How does a small helical protein cover a greasy patch of β-sheet while satisfying the charges around it? That is the problem posed by this site on a CpXC domain-containing protein from Acidobacteriota. Aliphatic and aromatic side chains lie beside acids and arginines, and any charge that loses its water needs another partner.

The target sequence is: MALDERDFFISRNDTRSDRLTCPRCKRVNEYQMRWVVRTRKDRIPPGADERDRALFAKLRDYMIRVDDSVTCKTCGKKFDIPSQHSLVFLQT

The starting design, a 63-residue minibinder, is: SPQELMMLFDYLEIKAKTNPEVAKVYERLKKAGGMSREALKVAFKELGKKSPAYKALYEKYFQ

A model of the two together, with the target as the first chain:
């Protein structure tokens, strides 16, 4: 029986300050962004098979930004946050 | 990378909670194979047709 790989992580919500550049006015401001942080568990959950154990050994912590857009604090333009910066591996 | 596929699946699950267009694609993804590379490629390609953000993710992970 294989476990769902998402069961290998502890999840928490986190609020972080992100610095974003407005595409219209080019000003950099700080915004409070919601993130989901996924931290690998210390021990593999019960019921793991050999495939699960091999995967678990290689997993890295990561986080995903929940918010997709902000309103520029300087000029008022609502703009989308670049998605390539919304999915991030964390250093161990 | 197996972890990257899992993370892309997780990404869609999170975004589906607040975006009905993503929710539709996510439900089809679950029925089509979940975390498989081919199913995720189709999902991100479809979302990328209407969203530059998803098009960028498609190109980064699937070319």
């Amino acid at each position: 029986m294989a476990l769902d790989e998402r069961d290998f992580f502890i999840s928490r919500n986190d609020t972080r300050s992100d610095r974003l550049t407005c595409p219209r006015c080019k000003r950099v401001n700080e915004y409070q962004m919601r993130w989901v942080v996924r931290t690998r568990k210390d021990r593999i959950p019960p019921g793991a098979d050999e495939r699960d154990r091999a995967l678990f050994a290689k997993l890295r912590d990561y986080m995903i930004r929940v918010d997709d857009s902000v309103t520029c604090k300087t000029c008022g333009k609502k703009f989308d946050i670049p998605s390539q910066h919304s999915l991030v591996f964390l250093q161990t | 990378s197996p972890q990257e596929l899992m993370m892309l699946f997780d990404y869609l699950e999170i975004k589906a909670k607040t975006n009905p267009e993503v929710a539709k694609v996510y439900e089809r993804l679950k029925k089509a194979g979940g975390m498989s590379r081919e199913a995720l490629k189709v999902a991100f390609k479809e979302l990328g047709k209407k969203s530059p953000a998803y098009k960028a993710l498609y190109e980064k992970y699937f070319q």

All structures and binding effects described here are computed, and none has been measured. The binder lays helix 1 across the sheet, with helix 4 alongside. Each mutant is compared with the parent, meaning the best design so far, and only an improvement replaces it.

Under the P2R, Q3N and A53K mutations, interaction with the target is predicted to be favoured. At the start of helix 1, Pro2 only grazes target Leu55, whereas Arg2 rests against it and forms a salt bridge with Glu5. The shorter Asn3 keeps glutamine's hydrogen bond to the backbone of target Arg60. On helix 4, Lys53 pairs with target Asp68 and makes a backbone hydrogen bond to Ser83. Matching the peripheral acids plausibly helps, though no mutation can be credited alone. All three are carried forward.

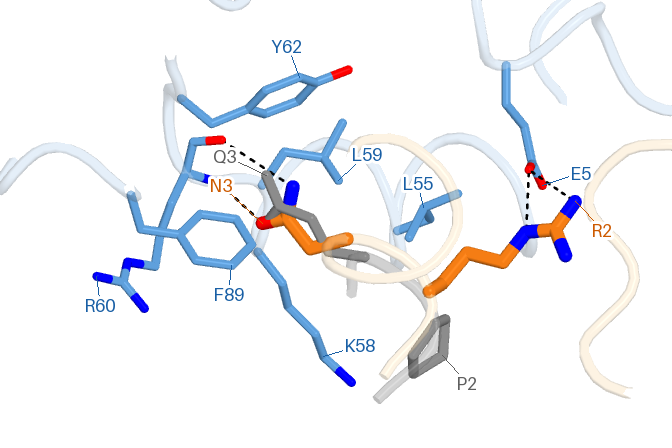
Q3N and P2R near target Glu5, Leu55, Arg60 and Phe89, with old side chains gray, new ones orange and target residues blue. Here and below, any dashes link polar atoms that lie close in one sampled model; some don't hold up in repeat predictions, and the text doesn't count them.

Our model estimates that M7W with K15H greatly diminishes binding. Binder Met7 lies among target Tyr62, Ile64, Leu87 and Phe89. Tryptophan gains a hydrogen bond to the Ser86 backbone but loses Phe89, and binder Tyr11 and Leu57 lose hydrophobic contacts, which suggests crowding. Meanwhile, His15 lacks lysine's salt bridge to target Asp68 and its hydrogen bonds to the Arg65 and Val66 backbone.

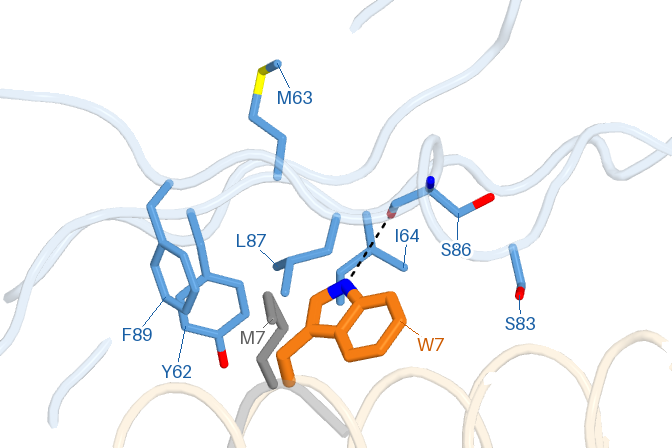
M7W among target Tyr62, Ile64, Ser86, Leu87 and Phe89.

When E4D, M6R and K15R are modelled, the complex is about as stable as the parent's. Asp4 gains a salt bridge to target Arg60, and Arg15 preserves the one to Asp68. Binder Arg6 trades methionine's contacts with target Glu5, Phe9, Leu55 and Leu59 for Tyr62, and the salt bridges to the target's own Arg6 disappear. Gains and losses may cancel.

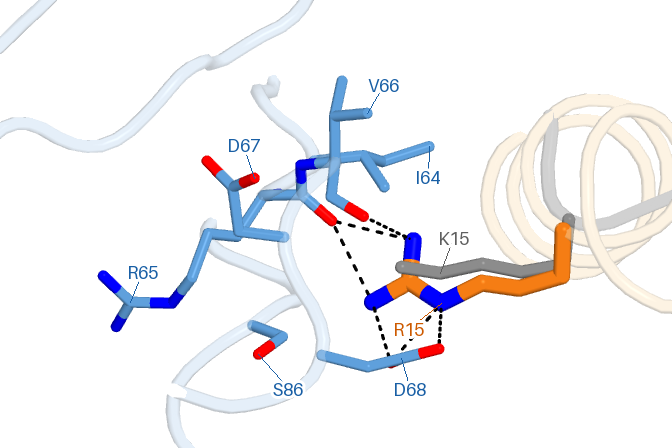
K15R beside target Arg65, Val66 and Asp68.

With L57V, interaction is expected to be disfavoured. On helix 4, valine still meets target Ser83 and Leu87. However, binder Lys53 loses its backbone hydrogen bond to Ser83, while binder Tyr11 gains a bond to that serine. The shorter, β-branched side chain may change how the helix sits.

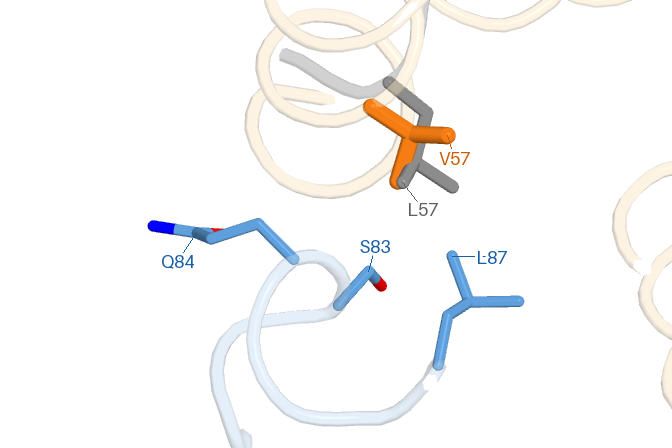
L57V beside target Ser83, Gln84 and Leu87.

We estimate that I14E leaves binding essentially unchanged. Ile14, on helix 1, touches target Val36 and Ile64, whereas glutamate leans on Val66. Its methylenes may supply some packing while the carboxylate stays in water.

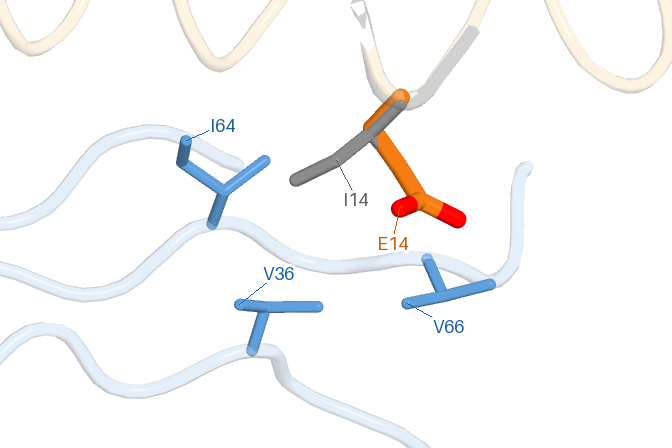
I14E near target Val36, Ile64 and Val66.

When E4M is modelled, the complex is stabilized. Glu4, on helix 1, lies against target Phe89, and methionine only brushes that ring, so the contacts do not explain the gain. Removing a charge beside a hydrophobic patch might reduce the cost of shedding water. Met4 joins the parent.

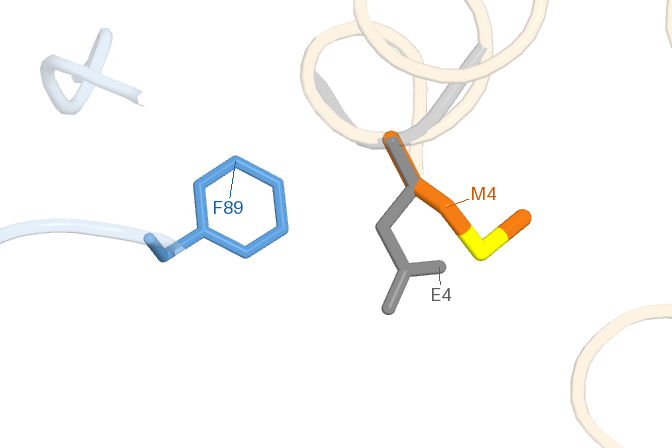
E4M beside target Phe89.

Under L8G and A56S, interaction is predicted to be strongly disfavoured. Leu8 and Ala56 make only glancing contact with target Leu87 and Gln84, respectively, and their replacements make nothing lasting. So little direct contact is at stake that the cause may lie in the binder's fold: glycine and serine both support helices less well than the residues they replace.

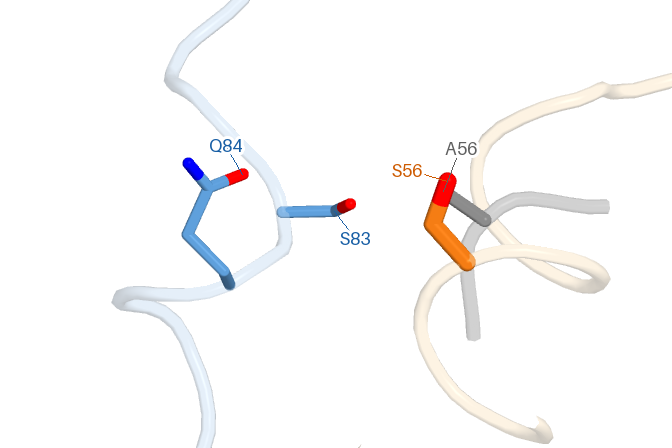
A56S near target Ser83 and Gln84.

Our model estimates that D10Y with E13D makes little difference to binding. In the parent, Asp10 forms salt bridges with target Arg6 and Arg38, and Glu13 also pairs with Arg6. The mutant gives these up, but Tyr10 spreads over target Val36, Arg38, Tyr62 and Ile64 and hydrogen-bonds to Ser11. Aromatic packing apparently compensates for the lost charge pairing.

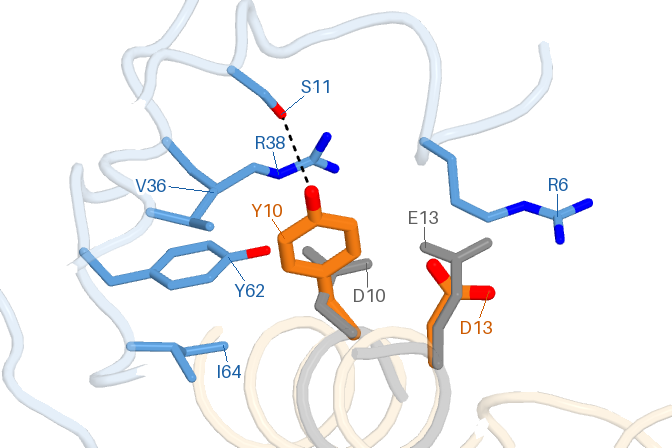
D10Y and E13D near target Arg6, Ser11, Arg38 and Tyr62.

Modelling N3Q, I14D and K53R gives a destabilized complex. Gln3 keeps asparagine's contacts, and Arg53 shifts the salt bridge from target Asp68 to Asp80. Asp14 all but abandons the target's Val36, Ile64 and Val66. Since glutamate is tolerated here, aspartate's shorter reach and weaker helix preference are possible causes, although this mutant does not isolate them.

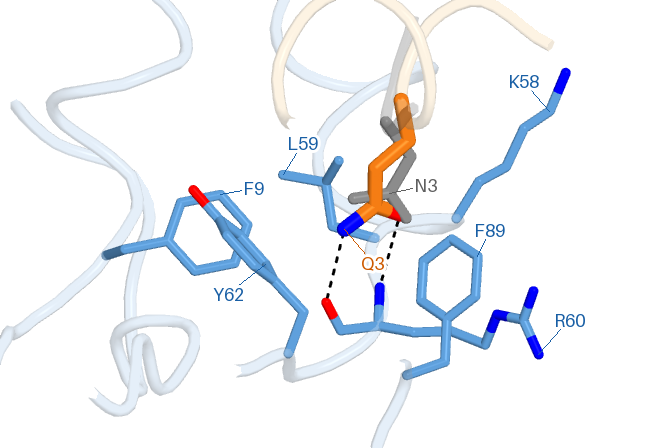
N3Q near target Leu59, Arg60 and Phe89.

With A56L and L57E, interaction is expected to be disfavoured. Leu56 scarcely reaches the target, Glu57 loses leucine's close fit against target Ser83 and Leu87, and the backbone bond from binder Lys53 to Ser83 goes too. A carboxylate is probably a poor neighbour for the nonpolar Leu87.

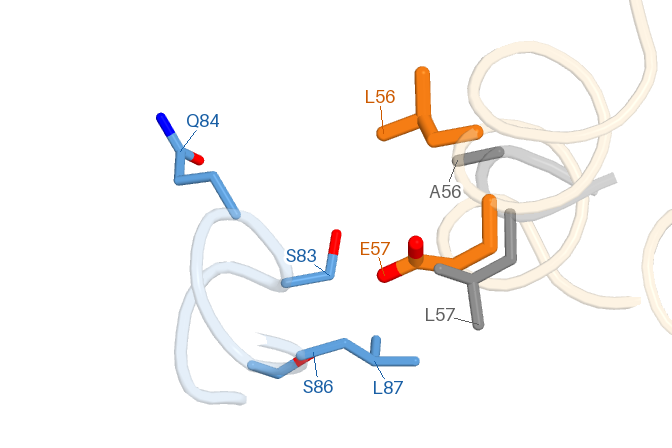
L57E and A56L near target Ser83, Gln84, Ser86 and Leu87.

We estimate that F9I with A56L does not appreciably change binding. Ile9 lies against target Arg6 as phenylalanine does, so a ring seems unnecessary, and Leu56 only skims target Ser83 and Gln84. This tolerance of Leu56 points to L57E as the likelier liability in the previous mutant.

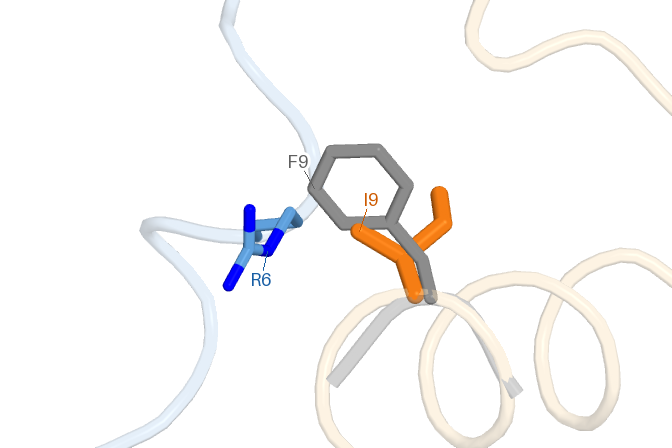
F9I beside target Arg6.

When N3Q, M6R and F9Y are modelled, the complex is destabilized. Gln3 retains the bond to the target's Arg60 backbone, but Tyr9 finds no stable partner. Binder Arg6 gives up methionine's packing against target Glu5, Phe9 and Leu59 and approaches the target's Arg6. Repulsion may contribute, though the earlier neutral mutant containing M6R suggests that the cost depends on context.

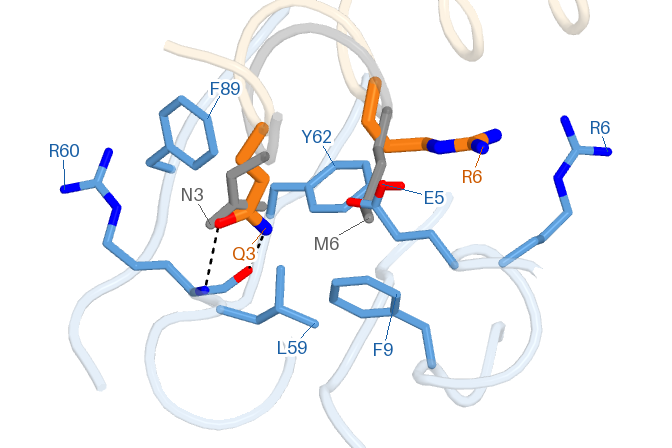
N3Q and M6R near target Glu5, Arg6, Phe9, Leu59 and Arg60.

Under Y11Q, A56F and L57G, interaction is predicted to be heavily disfavoured. Gln11 keeps tyrosine's contacts with target Ile64 and Leu87 and bonds to the Ser83 backbone, while Phe56 reaches target Gln84. Gly57, however, has no side chain to cover target Leu87 and may loosen helix 4. The new contacts probably cannot repay the hydrophobic bulk lost at positions 11 and 57.

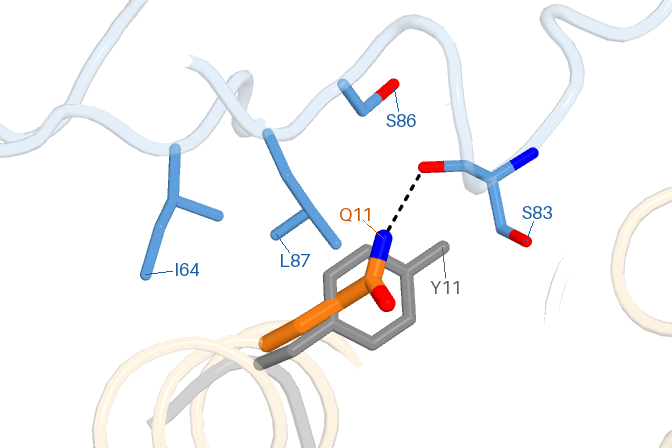
Y11Q among target Ile64, Ser83, Ser86 and Leu87.

Our model estimates that K53R alone leaves binding much the same. Arginine keeps the salt bridge to target Asp68 and the contacts with Ser83, and adds a bond to the Asp68 backbone without evident benefit. Either cation seems to serve, which strengthens the suspicion against I14D in the earlier triple mutant.

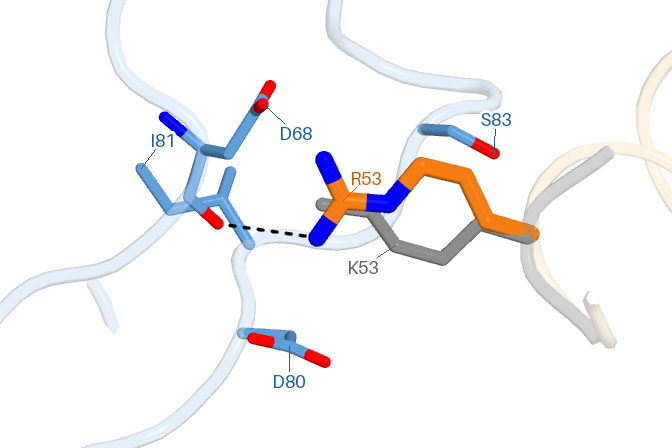
K53R near target Asp68, Asp80 and Ser83.

Modelling K15Q with L57F gives a much less stable complex. Gln15 still bonds to the backbone of target Val66 but loses the Arg65 backbone and the Asp68 salt bridge. Phe57 keeps leucine's partners, target Ser83 and Leu87. The missing positive charge is the more visible explanation, although the bulkier ring could also contribute.

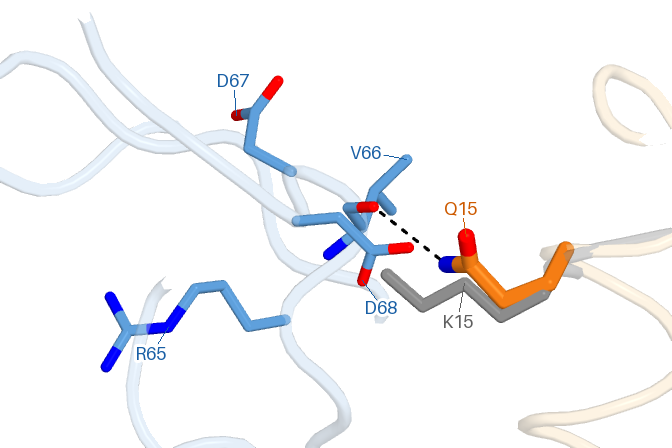
K15Q beside target Arg65, Val66, Asp67 and Asp68.

With Y11L, K15S and L57E, interaction is expected to be strongly disfavoured. Leu11 still covers target Ile64 and Leu87, but the short, neutral Ser15 loses all of lysine's contacts. Glu57 touches target Leu87 and bonds to Ser86, while binder Lys53 leaves target Ser83. The grip of both helices has probably suffered.

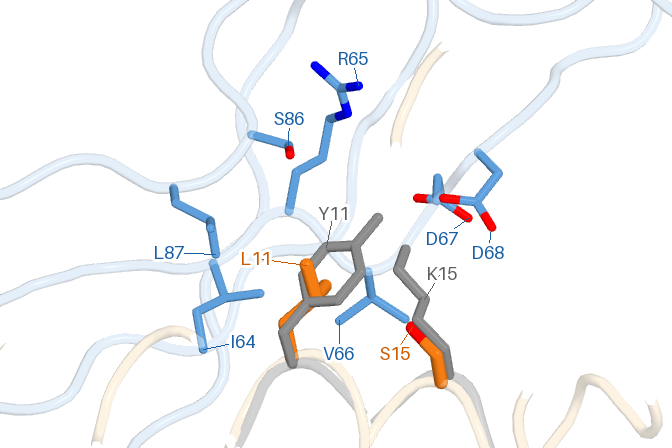
Y11L and K15S near target Ile64, Val66, Asp68 and Leu87.

We estimate that M35K has little effect on binding. This loop position rests against target Arg6 with either side chain. Lysine adds a salt bridge to target Asp4 but puts its charge near that arginine, so attraction and repulsion may offset each other.

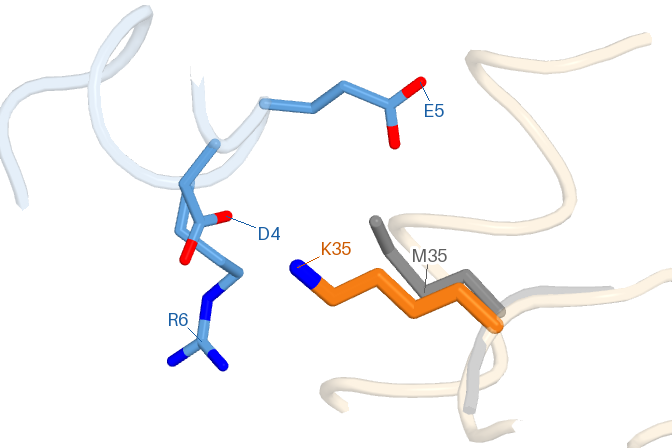
M35K near target Asp4, Glu5 and Arg6.

When F9Y, Y11P and Y26W are modelled, the complex is greatly destabilized. In the parent, Phe9 meets target Arg6, Tyr26 on helix 2 grazes it, and Tyr11 covers target Ile64 and Leu87. The mutant cannot be placed reliably on the target, so its contacts are unknown. Proline, which lacks a backbone NH, may disrupt the middle of helix 1.

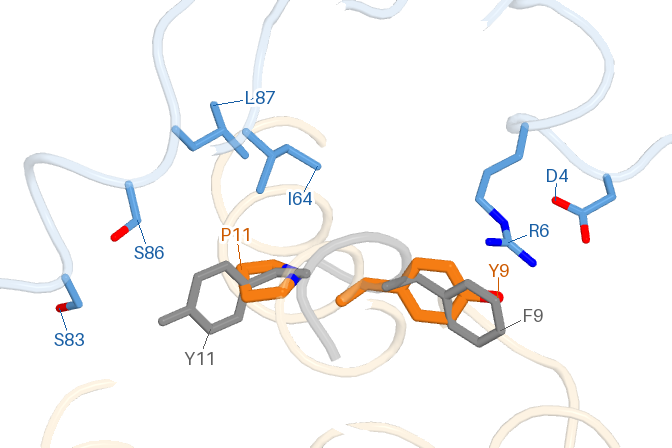
Y11P and F9Y with target Arg6, Ile64 and Leu87.

Under V42A and A56V, interaction is predicted to be favoured. Position 42, on helix 3, has no lasting target contact before or after. Val56 settles against target Gln84, which alanine hardly reaches. That packing may help, but an effect of Ala42 within the binder cannot be excluded. Both mutations are kept.

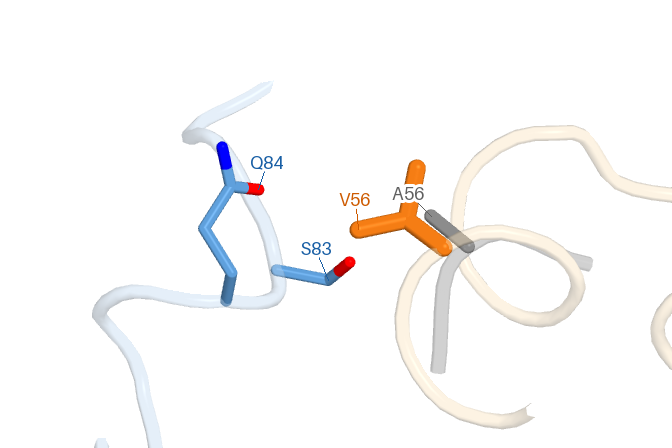
A56V beside target Ser83 and Gln84.

This last mutant is the best design overall, and its predicted binding is far better than that of the starting design. It carries P2R, Q3N, E4M, V42A, A53K and A56V.

Its sequence is: SRNMLMMLFDYLEIKAKTNPEVAKVYERLKKAGGMSREALKAAFKELGKKSPKYKVLYEKYFQ

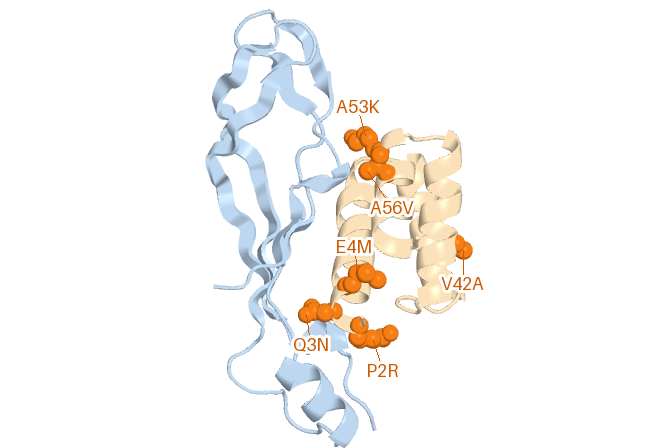
The whole final complex, with the target pale blue, the binder pale orange and side chains that differ from the start as orange spheres.

For this target, the predictions favour a hydrophobic face on helix 1. Binder Met6 covers target Phe9, Leu55 and Leu59, and the flexible Met7 fits among target Tyr62, Ile64, Leu87 and Phe89. Binder Tyr11 and Ile14 continue that face around target Ile64, though position 14 also accepts glutamate. At position 4, methionine is preferred to glutamate. Helix 4 does best with leucine at 57, against target Ser83 and Leu87, and accommodates valine at 56.

Around this core, the predictions favour complementary polar groups. Binder Arg2 pairs with target Glu5, Asn3 bonds to the target's Arg60 backbone, and a long cation at 15 reaches target Asp68 and the nearby backbone. Acids at 10 and 13 face the target's arginines, with tyrosine packing at 10 as an apparent alternative. Lysine or arginine suits 53, where the final design touches target Asp80 and Ser83 without the earlier Asp68 salt bridge. The changes to avoid, mostly inferred from combined mutations, are glycine or proline within the contact helices, tryptophan at 7, aspartate at 14, loss of the charge at 15, and replacement of Leu57.